User: The target is a bacterial peptidase S24/S26A/S26B/S26C domain-containing protein.

Target sequence: MARSGENFALRVKGESMRDDGILPGDIVIVHKQSTARNGQTVLALVNQEATIKKYYRKAARIELHPANTEMKPIIVTPKDDFQIQGIVIGLIRHCE

Starting nanobody, numbered sequentially along the chain: QVQLVESGGGLVQPGGSLRLSCAASRSISSFLLMGWYRQAPGKERESVASHNWPGNTYYADSVKGRFTISRDNAKNTVYLQMNSLKPEDTAVYYCTTLTVLDNERSWGQGTQVTVSS

Reply: Every structure and outcome here comes from a computed prediction of the interface, not from measurement.

User: In the binder, Pro54 has no steady contact, while Leu101 touches target Ile27 and forms backbone hydrogen bonds with Ala9 and Arg11. Would you expect P54L with L101F to help engagement?

Reply: No, predicted engagement seems unaffected, so the starting design remains the reference. Leu54 reaches target Lys32, Ser34 and Gln85. Phe101 lies against target Ala9, Arg11 and Ile27, keeping only the backbone bond to Arg11. Binder Trp53 also loses its bond to target Gln85, so gains and losses may cancel.

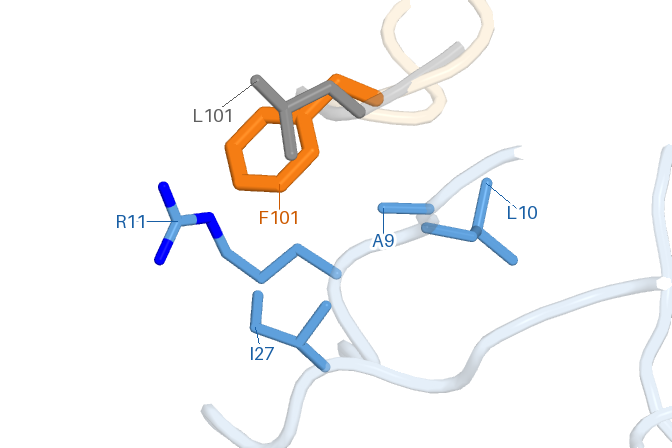
L101F is shown with the old side chain gray, the new one orange, and target Ala9, Leu10, Arg11 and Ile27 blue. Dashes in these pictures mark polar contacts in a single prediction; some don't hold up in repeat predictions, and the text doesn't count them.

User: Binder Trp53 contacts target Lys32, Gln33 and Gln85. Asp102 grazes target Arg11 and Lys13, while Asn103 hydrogen-bonds to both and touches Leu10. W53F, D102T and N103L together would impair recognition. True?

Reply: True, predicted recognition is severely impaired. The variant has no reliable modelled placement, so contacts cannot show which replacement is responsible.

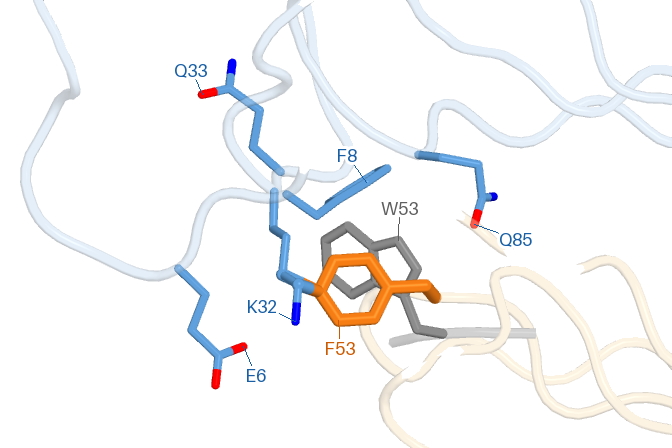
W53F is shown with target Phe8, Lys32, Gln33 and Gln85.

User: Binder Val100 rests on target Phe8. Would a variant combining V100L with P54L and N103L be preferred over the reference?

Reply: Yes, it is predicted to bind better and becomes the reference. Leu100 keeps the Phe8 contact, and Leu54 meets target Lys32, Ser34 and Gln85. Leu103 trades hydrogen bonds for packing against target Leu10, Leu43 and Ala50. Covering this nonpolar patch plausibly helps, though no replacement earns the credit alone.

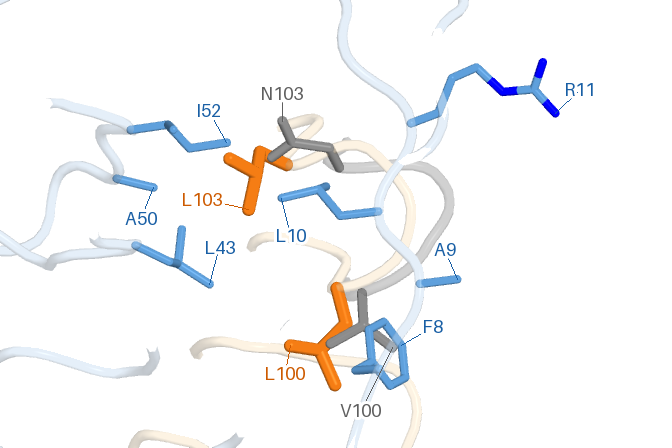
N103L and V100L are shown with target Phe8, Leu10, Leu43 and Ala50.

User: Binder Leu100 now touches target Phe8, and Arg105 makes a salt bridge with target Glu49 and a hydrogen bond to the Gln48 backbone. Should L100I with R105N help engagement?

Reply: No, it is expected to hinder engagement greatly, and no dependable arrangement emerges. Asparagine cannot form the salt bridge, and isoleucine branches closer to the backbone; either could be costly.

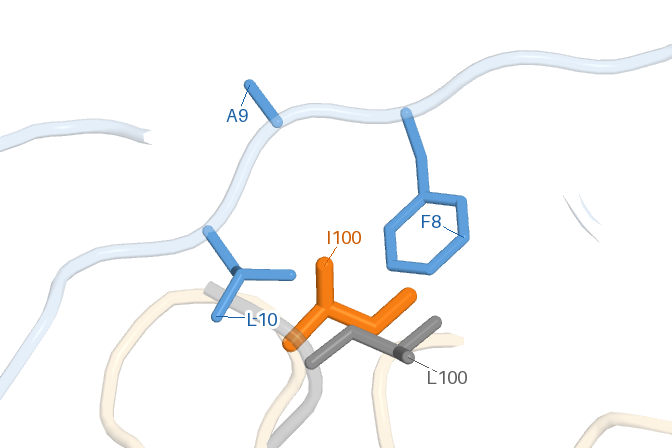
L100I is shown beside target Phe8, Ala9 and Leu10.

User: Binder Leu33 touches target Leu45 and Gln48, Leu100 meets target Phe8, and Asp102 meets target Lys13. Is it true that L33F, L100P and D102L would impair recognition?

Reply: Yes, the prediction is far worse, with no trustworthy contacts to inspect. Proline might distort the binder's CDR3 loop, but the other replacements could also contribute.

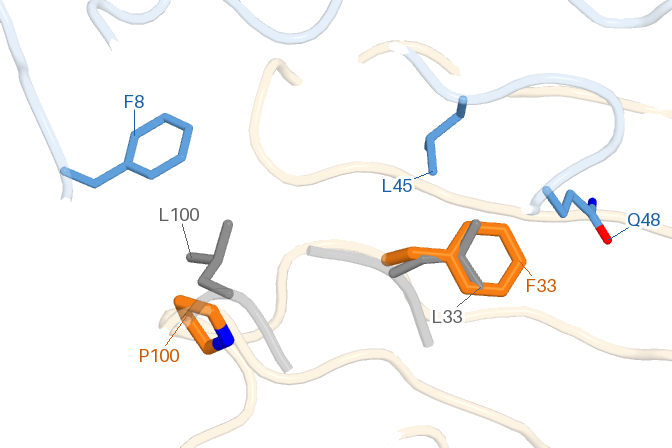
L33F and L100P are shown with target Phe8, Leu45 and Gln48.

User: Binder Leu32 sits against target Leu43 and Gln85. Would L32A be preferred over the reference?

Reply: No, the reference is predicted to bind far better. Ala32 only brushes Gln85 and no longer reaches Leu43. Binder Trp53 also loses a bond to target Gln85, and Glu104 its packing against target Lys13. Alanine is probably too short to fill this space.

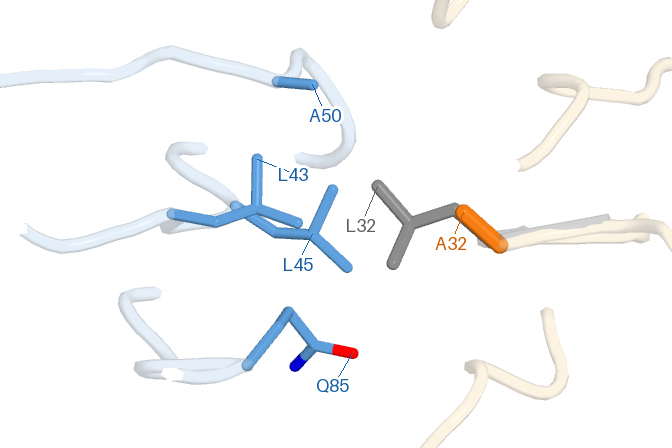
L32A is shown with target Leu43, Leu45, Ala50 and Gln85.

User: Binder Met34 has no steady contact, Asn56 grazes target Gln83, and Leu101 pairs backbones with target Arg11. Would you expect M34T, N56V and L101F to help?

Reply: Yes, they should help, and all three enter the reference. Thr34 makes no lasting contact, Val56 packs against Gln83, and Phe101 keeps the backbone bond while covering target Ala9, Arg11 and Ile27. The added packing may outweigh hydrogen bonds lost elsewhere, though L101F gave no net gain in its earlier combination.

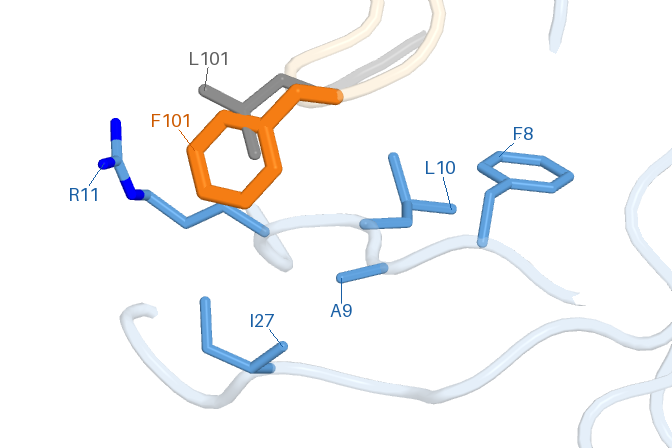
L101F is shown with target Ala9, Leu10, Arg11 and Ile27.

User: Binder Trp53 now leans on target Phe8 and Lys32, while Leu98 skims target Leu45, Gln48 and Ala50. W53V with L98I would impair recognition. True?

Reply: Not true; predicted recognition improves, making this the reference. Val53 only grazes target Lys32 and Gln85, and Ile98 keeps the same light contacts. Elsewhere, binder Ser50 gains a hydrogen bond to target Gln48, and Leu103 reaches target Ile52, so the benefit may come from the loops settling differently.

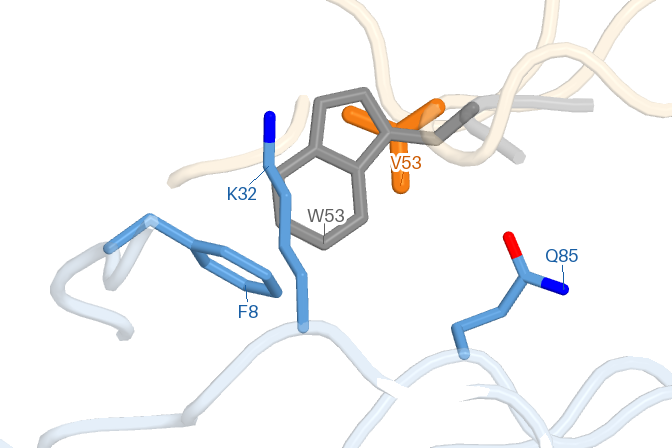
W53V is shown with target Phe8, Lys32 and Gln85.

User: Binder Thr99 has no consistent contact with the target. Would T99D be preferred over the reference?

Reply: Yes, it is predicted to bind better and is carried forward. Asp99 makes no steady contact either, so contacts do not explain the gain. An effect on loop shape or charge is possible.

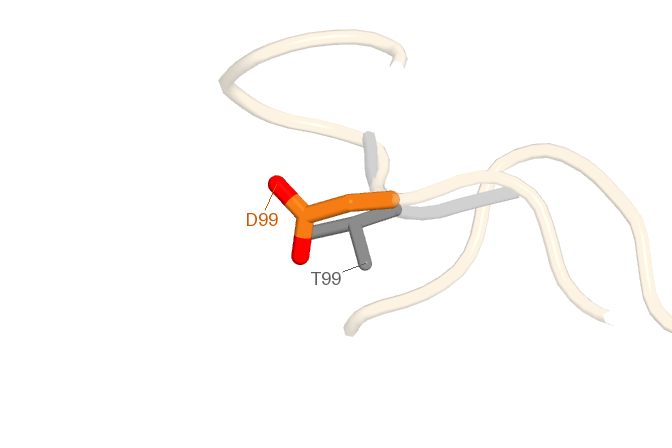
T99D is shown with no target residue near enough to draw.

User: Binder Arg105 still holds target Glu49 and the Gln48 backbone. Would R105H help engagement?

Reply: No, it is expected to hinder engagement sharply. His105 hydrogen-bonds to both partners but loses the salt bridge, and binder Phe101 loses its contacts with target Leu10 and Arg11. Shorter and mostly neutral, histidine probably lacks the reach and charge needed here.

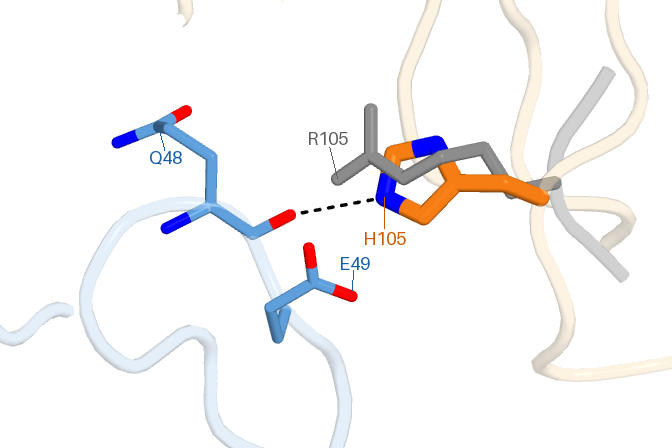
R105H is shown with target Gln48 and Glu49.

User: Binder Leu103 nestles against target Leu43, Ala50 and Ile52. L103F would impair recognition. True?

Reply: True, modelled recognition is far poorer. Phe103 keeps those partners and adds target Leu10, so lost contacts are not the explanation. The larger, rigid ring may fit this patch less well.

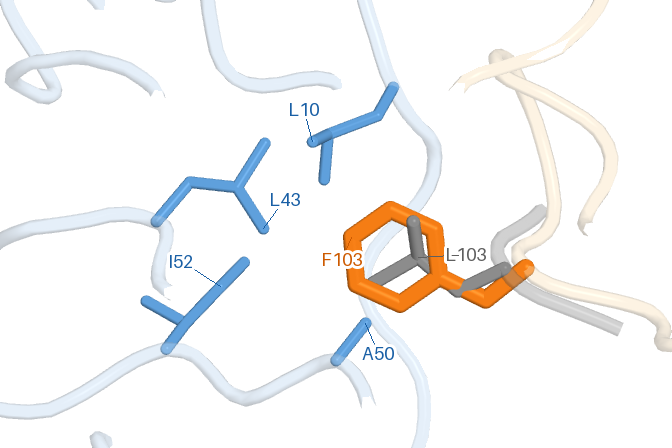
L103F is shown with target Leu10, Leu43, Ala50 and Ile52.

User: Binder Val56 touches target Gln83, while Glu104 and Arg105 form salt bridges with target Lys13 and Glu49, respectively. Would a variant with V56S, E104D and R105L be preferred?

Reply: No, the reference is predicted to bind much better. Asp104 preserves its salt bridge, but Ser56 scarcely reaches Gln83 and Leu105 has no steady partner. Losing arginine is a likely contributor, given the result for R105H alone.

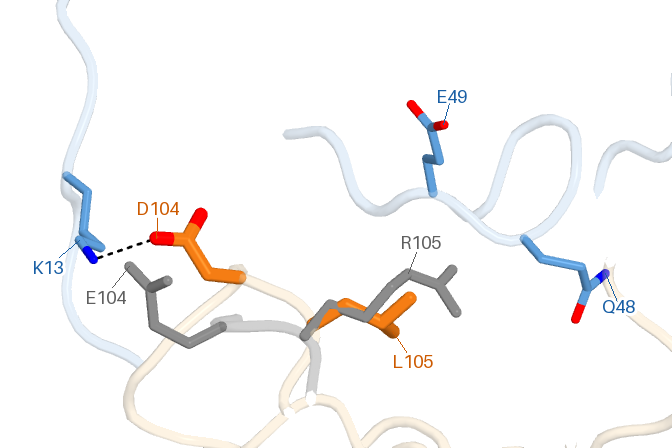
E104D and R105L are shown with target Lys13, Gln48 and Glu49.

User: Binder Asp102 lightly touches target Arg11 and Lys13, and Leu103 covers target Leu43, Ala50 and Ile52. Would you expect D102R with L103D to help?

Reply: No, predicted engagement is far worse, and the binder's placement is uncertain. Arg102 might be repelled by the positive target residues, while Asp103 would put a charge against a nonpolar surface.

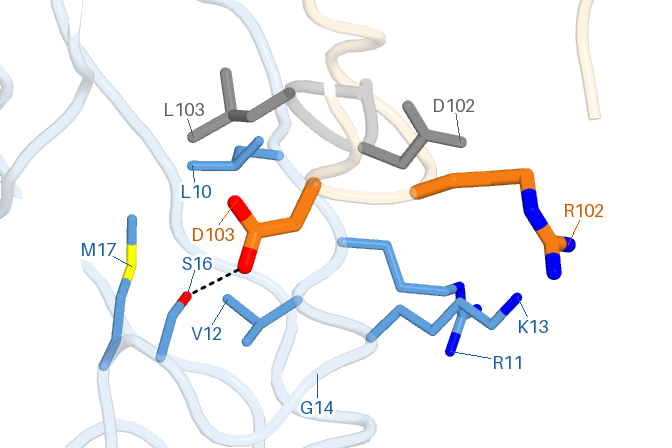
L103D and D102R are shown with target Leu10, Arg11 and Lys13.

User: Binder Leu32 touches target Leu43 and Gln85, Leu54 spans target Lys32, Gln33, Ser34 and Gln85, and Leu103 occupies its nonpolar patch. L32V, L54F and L103R would impair recognition. True?

Reply: True, recognition is predicted to suffer. Phe54 keeps the same partners, while Val32 trades target Leu43 for Leu45. Arg103 touches target Leu10, Ala50 and Ile52 and bonds to the Arg11 backbone, but also leaves Leu43. Uncovering that leucine may cost more than new hydrogen bonds return.

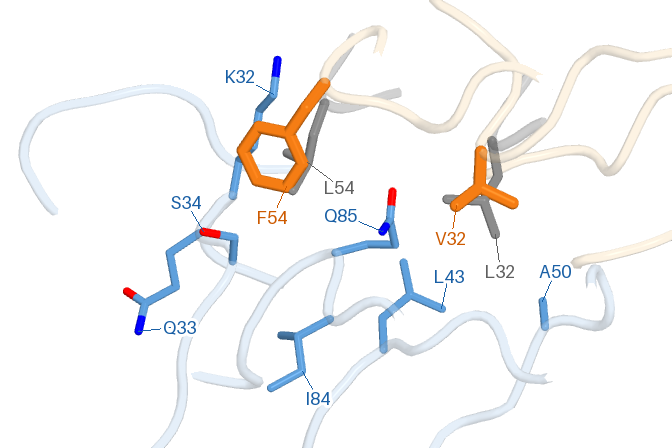
L54F and L32V are shown with target Lys32, Ser34, Leu43 and Gln85.

User: Binder Tyr58 touches target Gln48 and Asp81, Ile98 skims target Leu45, Gln48 and Ala50, and Phe101 covers target Ala9 through Arg11 and Ile27. Would a variant with Y58S, I98T and F101Y be preferred?

Reply: No, the reference has much better predicted binding. Tyr101 retains the contacts, Ser58 exchanges its packing for a hydrogen bond to target Gln83, and Thr98 loses touch. Binder Asn52 also leaves target Leu45. Reduced packing or a poorly accommodated tyrosine hydroxyl could be responsible.

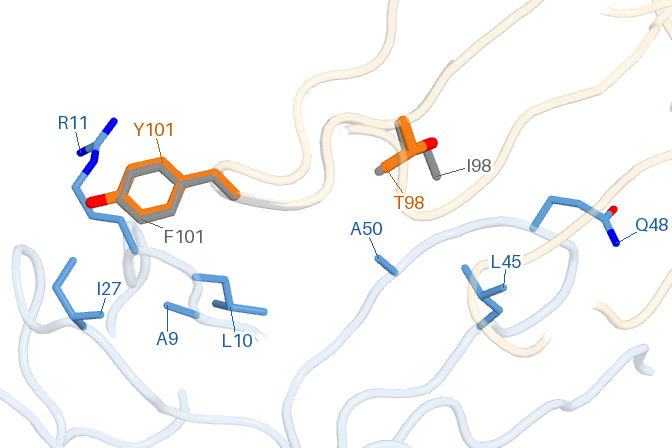
F101Y and I98T are shown with target Ala9, Arg11, Ile27, Leu45 and Gln48.

User: With binder Tyr58 against target Gln48 and Asp81, would Y58L alone help engagement?

Reply: No, predicted engagement is about the same, and the reference stays. Leu58 touches target Asp81 and Gln83, while binder Leu33 and Asn52 lose some contacts. The aromatic ring appears dispensable here.

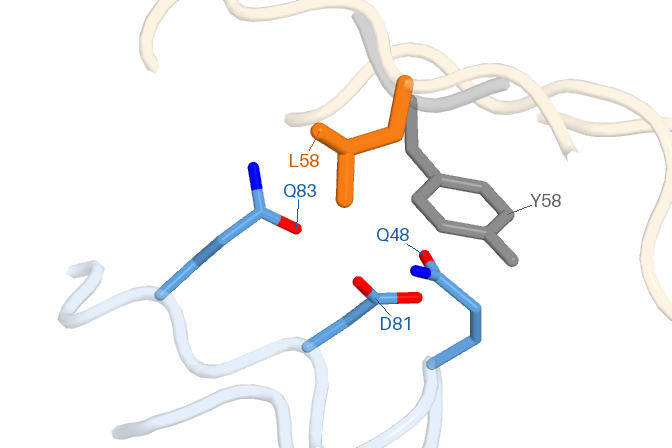
Y58L is shown with target Gln48, Asp81 and Gln83.

User: Which design comes out best overall?

Reply: The one carrying M34T, W53V, P54L, N56V, L98I, T99D, V100L, L101F and N103L. It is predicted to bind far better than the start, with a confidently modelled interface.

Its sequence: QVQLVESGGGLVQPGGSLRLSCAASRSISSFLLTGWYRQAPGKERESVASHNVLGVTYYADSVKGRFTISRDNAKNTVYLQMNSLKPEDTAVYYCTTIDLFDLERSWGQGTQVTVSS

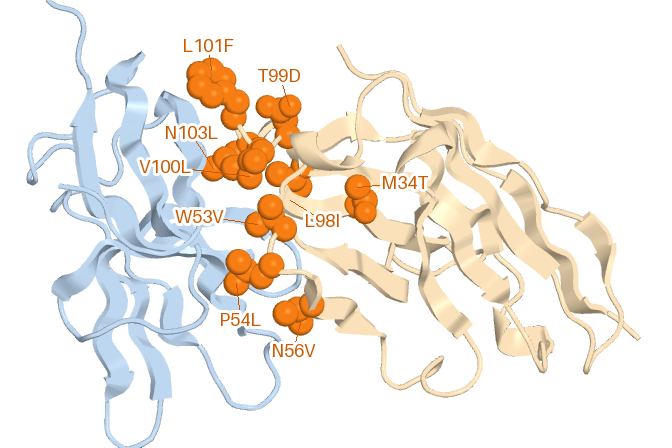
The whole complex is shown with the target pale blue, the binder pale orange and the changed side chains as orange spheres.

User: What does this target want from a binder?

Reply: The predictions favor leucines at binder positions 32 and 103, both against target Leu43, and arginine at 105, paired with target Glu49. Single replacements give these positions the clearest support. Aspartate at 99 also helps on its own, despite lacking a steady contact.

Evidence from combined replacements is less specific, but favors binder Leu100 on target Phe8, Phe101 along the target's Ala9 to Arg11 strand, Leu54 near target Lys32 and Gln85, and Val56 on target Gln83, along with binder Val53 and Ile98. An acidic residue at 104 pairs with target Lys13, and position 58 accepts tyrosine or leucine.

The predictions argue against shrinking binder Leu32, putting an aromatic ring or probably a charge at 103, and giving up the positive charge at 105.